# Side-chain swaps in a nanobody against trigger factor

The target is the FKBP-type PPIase domain of trigger factor from *Finegoldia magna*.

Target sequence: NDTVSINFKGFVDDKAFDGGEAEDYELVLGSHTFIPGFEEQIVGHNAGDEFDVNVKFPEDYHEDSLKGKDAKFECKINSIKEKVLP

Starting nanobody, numbered sequentially along the chain: QVQLQESGGGLVQAGGSLRLSCAGSGRFSDVPLIAWFRQAPGKEREFVSSIILLGGGTVYRDSVKGRFTIARDNAANAVYLQMNSLKPEDTAVYYCAAGGMFRPPDYWGQGTQVTVSS

Co-folded model of the target and the binder:
Amino acid sequence: NDTVSINFKGFVDDKAFDGGEAEDYELVLGSHTFIPGFEEQIVGHNAGDEFDVNVKFPEDYHEDSLKGKDAKFECKINSIKEKVLP
Amino acid sequence: QVQLQESGGGLVQAGGSLRLSCAGSGRFSDVPLIAWFRQAPGKEREFVSSIILLGGGTVYRDSVKGRFTIARDNAANAVYLQMNSLKPEDTAVYYCAAGGMFRPPDYWGQGTQVTVSS
């Protein structure tokens, strides 16, 4: 349940899609905020790591140009904040 | 369950501004993300902007970066979309939606019309 600060840029058919990019985006791991499969591929990376996340847009996605398409997100972890436990 | 209500749409001259509001009811505080979409006649519904309610992270469609701002108003249990420097191509029905990023929204509002005249 760590919070990661992440940069990401999404591509479909090797072309960046609009609205698929952010910098210094805070994501709480385990929140299930993002497309399925995304958070699982972040686990095990460290701050400073650059890597690809590969997912598939759901067939029932509302945007016809993206639904059912494979997507690659080029990602970088900027920092990781661990959950404080008692 | 969440109910969403948009407001603030209308007719405005090019170069003008409008502020849309998405008011939530029910379990609004449990929603991880609020997004705005828009649909012009004859076009597919397209993403405009989103905000993660817990962390405040925002994403914008390229064509609106620098002109539109999404923000949360916790006092009003609402999310705003401030639209500045409006252009005729911004004309559309704007929808508020609740859910997650890059996945189908769980809830949609009814939509509010924005018309930008030249």

The structures and binding changes described here are computed predictions, not experimental observations.

## Step 1: F102L

The binder's Phe102, in CDR3, sits among the target's Phe8, Phe17, Gly20, Phe34, Ile35, Phe57 and Phe73. What happens when leucine takes its place?

Predicted affinity is lower, and the complex has no reliable pose. Leucine is hydrophobic but smaller and not aromatic, so it probably fills this phenylalanine-lined pocket less well.

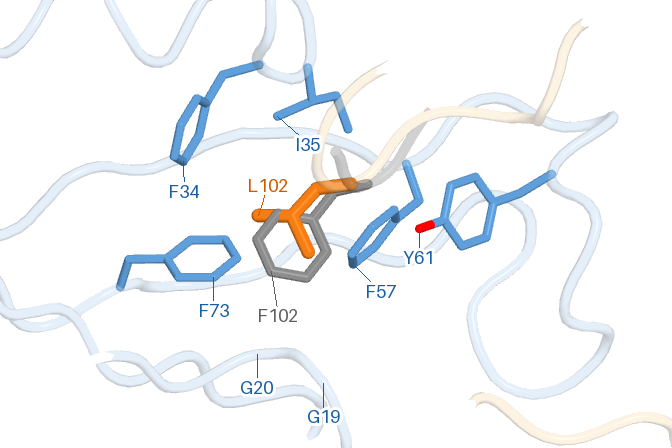
F102L near the target's Phe34, Ile35, Phe57 and Phe73, with the old side chain gray, the new one orange and target residues blue. In every panel, a dashed line is a polar contact in that particular model; only those that persist from model to model count as bonds in the text.

## Step 2: G55S + G100A

The binder's Gly55, in CDR2, grazes the target's Glu26, while Gly100, in CDR3, grazes the target's Thr33. How does the design respond to two small side chains?

The pair is computed to be unfavorable, leaving the binder's placement uncertain. Either swap could restrict a backbone shape that glycine allows, but their effects cannot be separated.

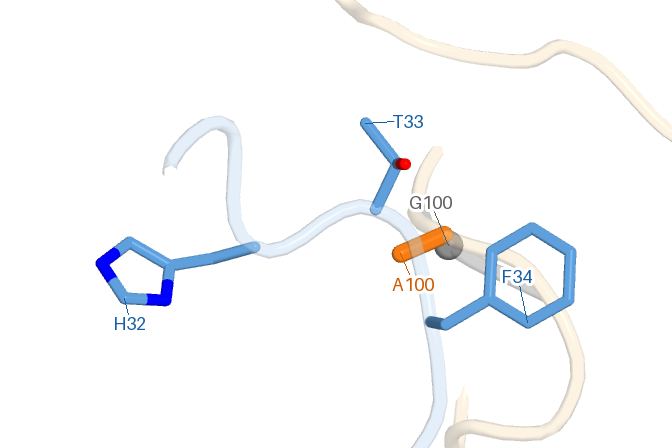
G100A beside the target's His32, Thr33 and Phe34.

## Step 3: P105T

The binder's Pro105, in CDR3, rests against the target's His62. What does threonine do here?

The modelled interface deteriorates sharply, and no dependable pose emerges. Proline may both supply a nonpolar surface for the histidine and brace the loop that carries Phe102.

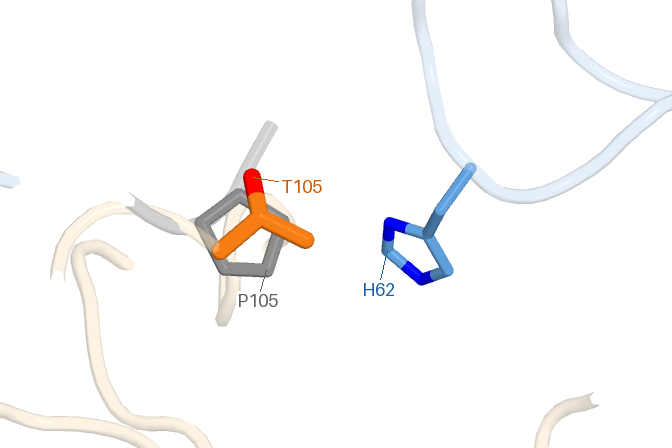
P105T next to the target's His62.

## Step 4: G57N

The binder's Gly57, in CDR2, makes only glancing contact with the target's Tyr25. What is the effect of a polar side chain?

Predicted affinity is much higher, and this becomes the best design so far. Asn57 hydrogen-bonds to the backbone of the target's Glu21, plausibly anchoring CDR2. CDR3 contacts change too: Met101 gains the target's Tyr25 and Arg103 gains its Thr33 and Phe34, while Pro104 loses its Tyr61.

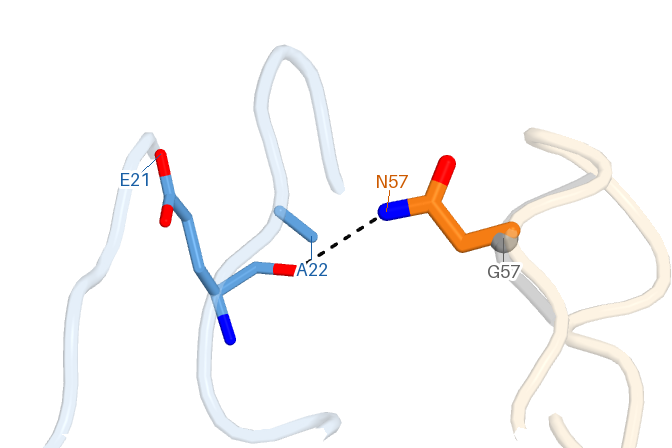
G57N by the target's Glu21 and Ala22, with the old binder laid onto the new pose.

## Step 5: P32S + F102L

The binder's Pro32, in CDR1, now lies against the target's Tyr25 and Thr33, and Phe102 occupies the aromatic pocket. How do serine and leucine fare together?

They are predicted to be strongly deleterious, and the model cannot settle on a pose. Leucine probably underfills the pocket, as in step 1. Serine may give up nonpolar contact as well, though its share is unknown.

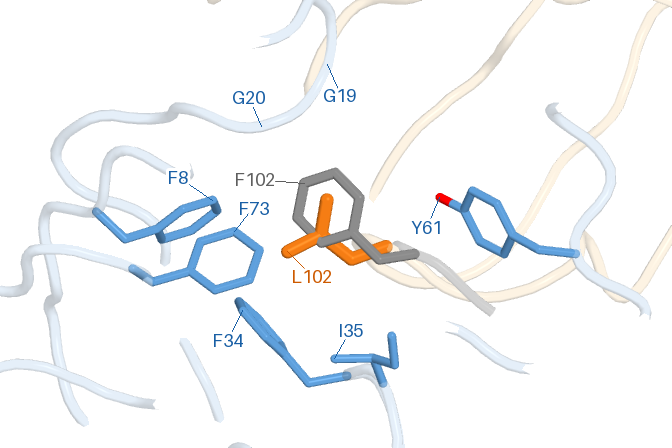
F102L among the target's Phe8, Phe34, Ile35 and Phe73.

## Step 6: I52V + M101D

The binder's Ile52, in CDR2, and Met101, in CDR3, both touch the target's Tyr25. Met101 also contacts the target's Phe34 and forms backbone-to-backbone hydrogen bonds with its Thr33 and Ile35. What follows from shortening one and charging the other?

The swaps are expected to reduce affinity greatly, with no trustworthy pose. Burying aspartate against aromatic rings is the likelier cost, but valine's shorter reach could contribute.

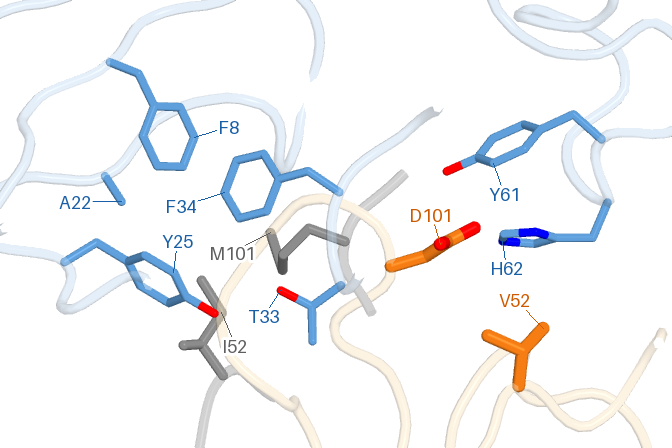
M101D and I52V around the target's Tyr25, Thr33 and Phe34.

## Step 7: R103K

The binder's Arg103, in CDR3, lies along the target's Thr33, Phe34 and Pro36 and hydrogen-bonds to the Phe34 backbone. How does another positive residue compare?

Lysine is computed to be unfavorable. It bonds to the backbone of the target's His32 instead and loses arginine's packing. The binder's Met101 also leaves the target's Tyr25, while Pro104 regains Tyr61. Arginine's broad, flat guanidinium group seems to offer something that charge alone does not.

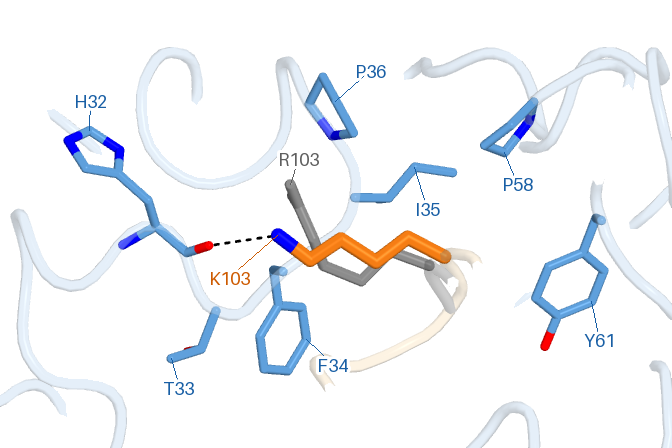
R103K near the target's His32, Thr33, Phe34 and Pro36.

## Step 8: I34V + G55V

Neither the binder's Ile34, in CDR1, nor its Gly55 has a steady target contact at this stage. What comes of valine at both?

The modelled interface improves, making this the best design so far. Val55 and neighboring Leu54 now meet the target's Tyr25, and Val59 reaches its Asp18. Met101, Phe102 and Arg103 lose the target's Tyr25, Gly19 and Phe34, respectively. Nonpolar cover for the tyrosine is a plausible explanation, although Val34, still out of contact, could act indirectly.

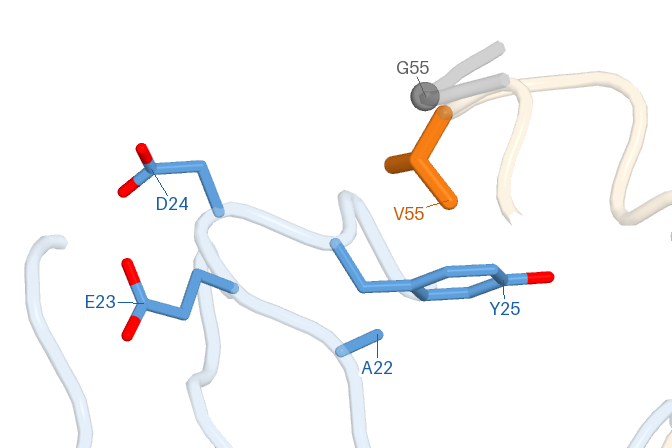
G55V beside the target's Ala22, Glu23, Asp24 and Tyr25.

## Step 9: F102I + P104L

The binder's Phe102 sits in the pocket, and Pro104, also in CDR3, contacts the target's Pro58, Asp60 and Tyr61. What if both become branched aliphatic residues?

Predicted affinity is far lower, and the binding mode is unresolved. Isoleucine may fit the pocket poorly and leucine may loosen the loop, but this step cannot apportion the loss.

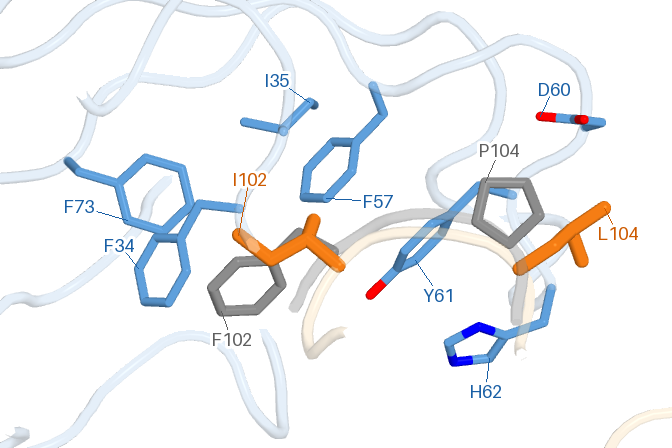
F102I and P104L near the target's Phe34, Phe57, Asp60 and Tyr61.

## Step 10: N57G

The binder's Asn57 hydrogen-bonds to the backbone of the target's Glu21. With both valines present, what does a return to glycine do?

The reversal is predicted to be deleterious. Gly57 has no lasting contact with the target, which supports the inference from step 4 that a side chain here helps secure CDR2.

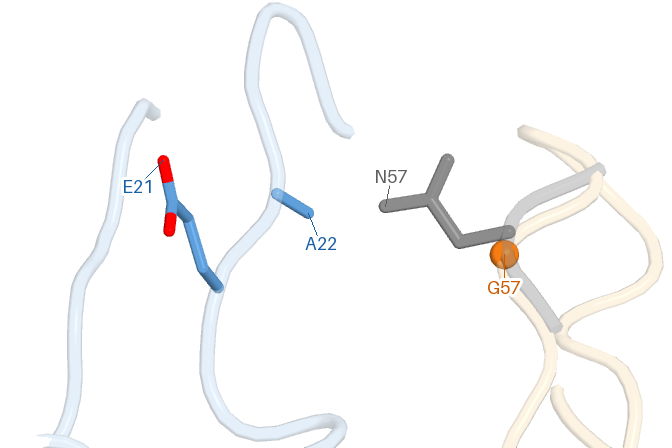
N57G next to the target's Glu21 and Ala22.

## Step 11: P32W + G100F

The binder's Pro32 rests on the target's Thr33, which Gly100 only brushes. How do two large aromatics behave here?

The modelled interface deteriorates badly, and the binder cannot be placed with confidence. One or both rings may crowd the target around Thr33 or distort the binder's loops.

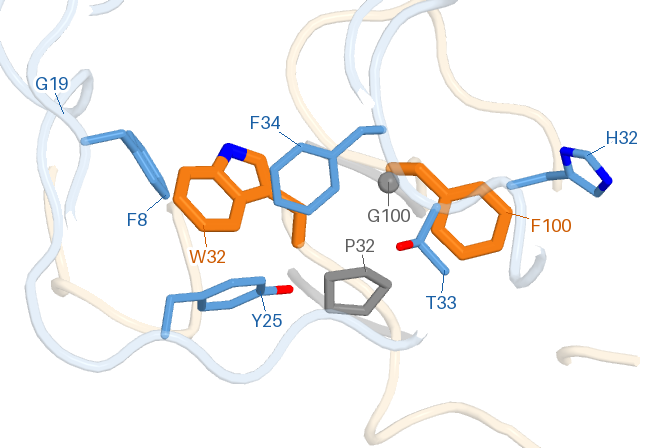
P32W and G100F near the target's Tyr25, His32, Thr33 and Phe34.

## Step 12: G100K + F102S

The binder's Gly100 lies at the edge of the target's Thr33, and Phe102 is in the pocket. What results from a long, charged residue and a small, polar one?

This combination is computed to be highly unfavorable and yields no credible pose. Serine would leave the hydrophobic pocket largely empty, which could be explanation enough. Lysine's own effect remains unknown.

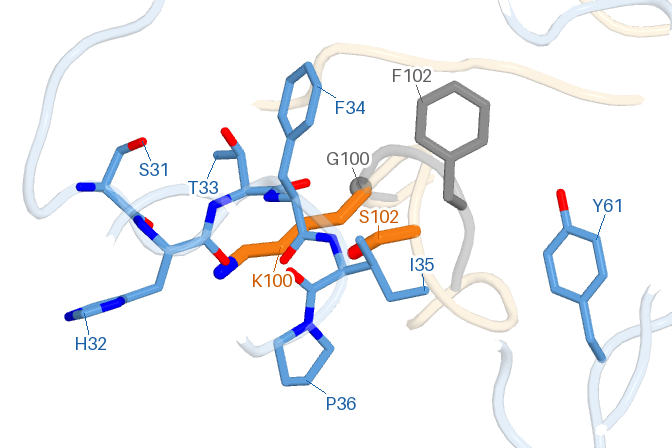
F102S and G100K near the target's Thr33, Phe34 and Ile35, with the variant laid onto the earlier design's pose.

## Step 13: F102I

The binder's Phe102 contacts five target phenylalanines, along with Gly20 and Ile35. What does isoleucine do on its own?

It is expected to reduce affinity steeply, again without a reliable pose. This swap alone could therefore account for step 9. As with leucine, hydrophobicity seems insufficient without the ring's size and shape.

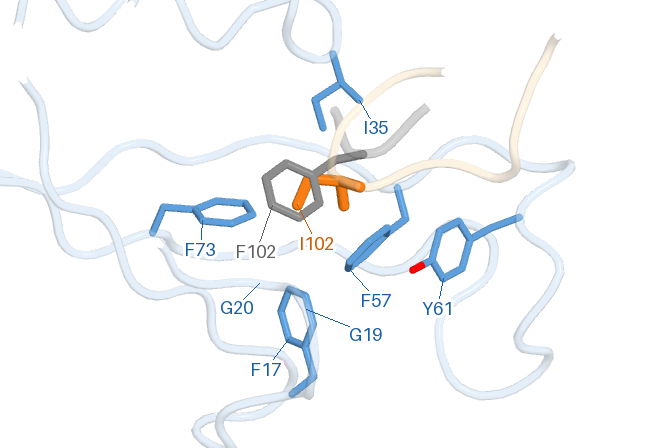
F102I among the target's Phe17, Ile35, Phe57 and Phe73.

## Step 14: N57H + M101L

The binder's Asn57 bonds to the target's Glu21 backbone. Met101 touches the target's Phe34 and pairs with the backbone of its Thr33 and Ile35. How do histidine and leucine compare?

Predicted affinity is much lower. Leu101 keeps methionine's contacts and adds the target's Tyr25, and Phe102 gains Gly19. His57, however, loses the hydrogen bond and merely skims the target's Gly19 and Glu21, while the binder's Leu54 and Val55 leave Tyr25. This suggests histidine displaces CDR2, though leucine could also be responsible.

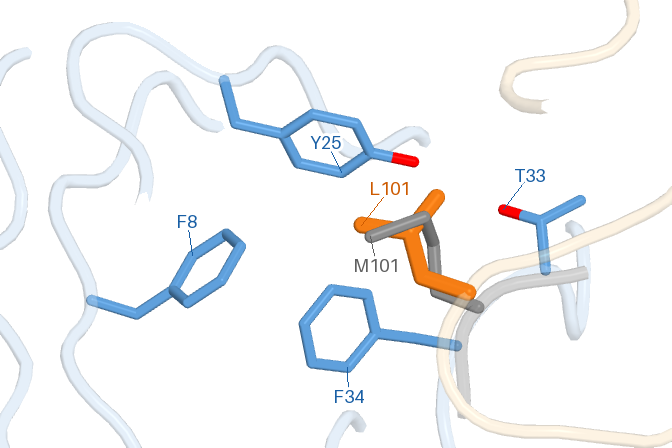
M101L by the target's Phe8, Tyr25, Thr33 and Phe34.

## Step 15: N57H + P104H

The binder's Asn57 holds its bond to the target's Glu21, and Pro104 lies against the target's Pro58, Asp60 and Tyr61. What happens with histidine at both?

The pair is predicted to be strongly deleterious. His104 hydrogen-bonds to the target's Asp60 but loses Pro58 and Tyr61, and His57 trades the Glu21 bond for contact with Gly19. The binder's Pro32 and Met101 gain the target's Tyr25, and Phe102 gains Gly19. Yet Leu54 and Val55 again leave that tyrosine, and Val59 leaves the target's Asp18. The repeated CDR2 losses point toward His57, without isolating it.

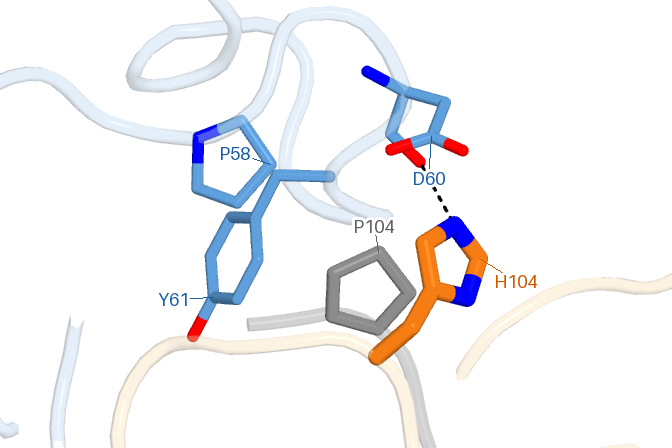
P104H beside the target's Pro58, Asp60 and Tyr61.

## Step 16: N57T + M101P

The binder's Asn57 bonds to the target's Glu21, while Met101 contacts the target's Phe34 and bonds to the Thr33 and Ile35 backbone. What do threonine and proline bring?

They are expected to enhance affinity, and this becomes the best design so far. Thr57 rests on the target's Gly19 without the Glu21 bond. Pro101 contacts the target's Tyr25 and Phe34 and keeps the Ile35 bond, but, lacking an amide hydrogen, loses the one to Thr33. The binder's Pro32, Phe102 and Arg103 gain the target's Tyr25, Gly19 and Phe34, respectively, while Leu54 loses Tyr25. Proline may preshape CDR3, and compact threonine may fit where histidine does not, but neither can be credited alone.

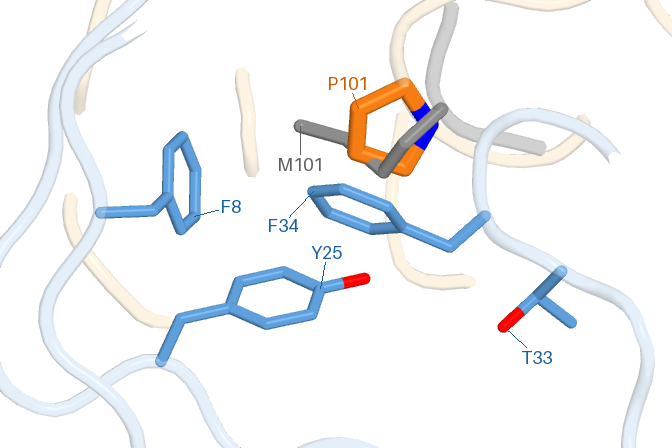
M101P near the target's Phe8, Tyr25, Thr33 and Phe34.

## What this target wants from a binder

The best design overall carries I34V + G55V + G57T + M101P. Its modelled interface is confident, and its predicted affinity is far higher than at the start.

Final sequence: QVQLQESGGGLVQAGGSLRLSCAGSGRFSDVPLVAWFRQAPGKEREFVSSIILLVGTTVYRDSVKGRFTIARDNAANAVYLQMNSLKPEDTAVYYCAAGGPFRPPDYWGQGTQVTVSS

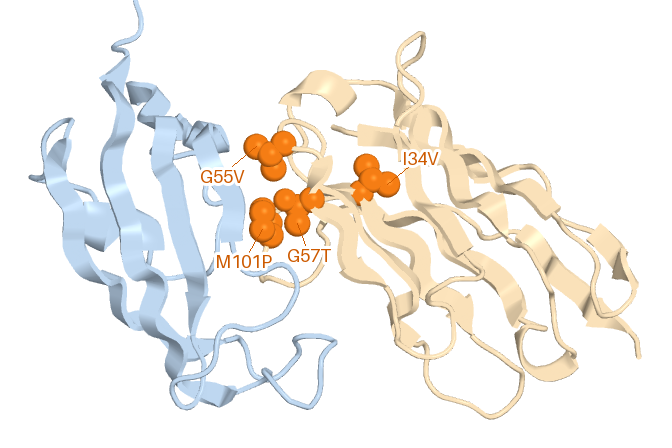
The final complex, with the target pale blue, the binder pale orange and side chains that differ from the start as orange spheres.

Above all, the predictions favor phenylalanine at binder position 102, filling the target's aromatic pocket. Around it, they favor nonpolar Pro101 against the target's Tyr25 and Phe34, Arg103 bonding to the backbone of the target's His32 and Phe34, and prolines at 104 and 105.

Outside CDR3, the binder's Pro32 and Ile52 cover the target's Tyr25, and framework Phe37 and Phe47 meet its His62. Position 57 appears to suit a compact polar side chain, asparagine or threonine, near the target's Gly19 and Glu21. Valines at 34 and 55 are favored as a pair.

The predictions argue against smaller, nonaromatic residues at binder position 102, lysine at 103, threonine at 105 and glycine at 57. With less certainty, since these swaps came only in combinations, they also discourage histidine at 57, aspartate at 101 and replacing Pro32, Gly100 or Pro104.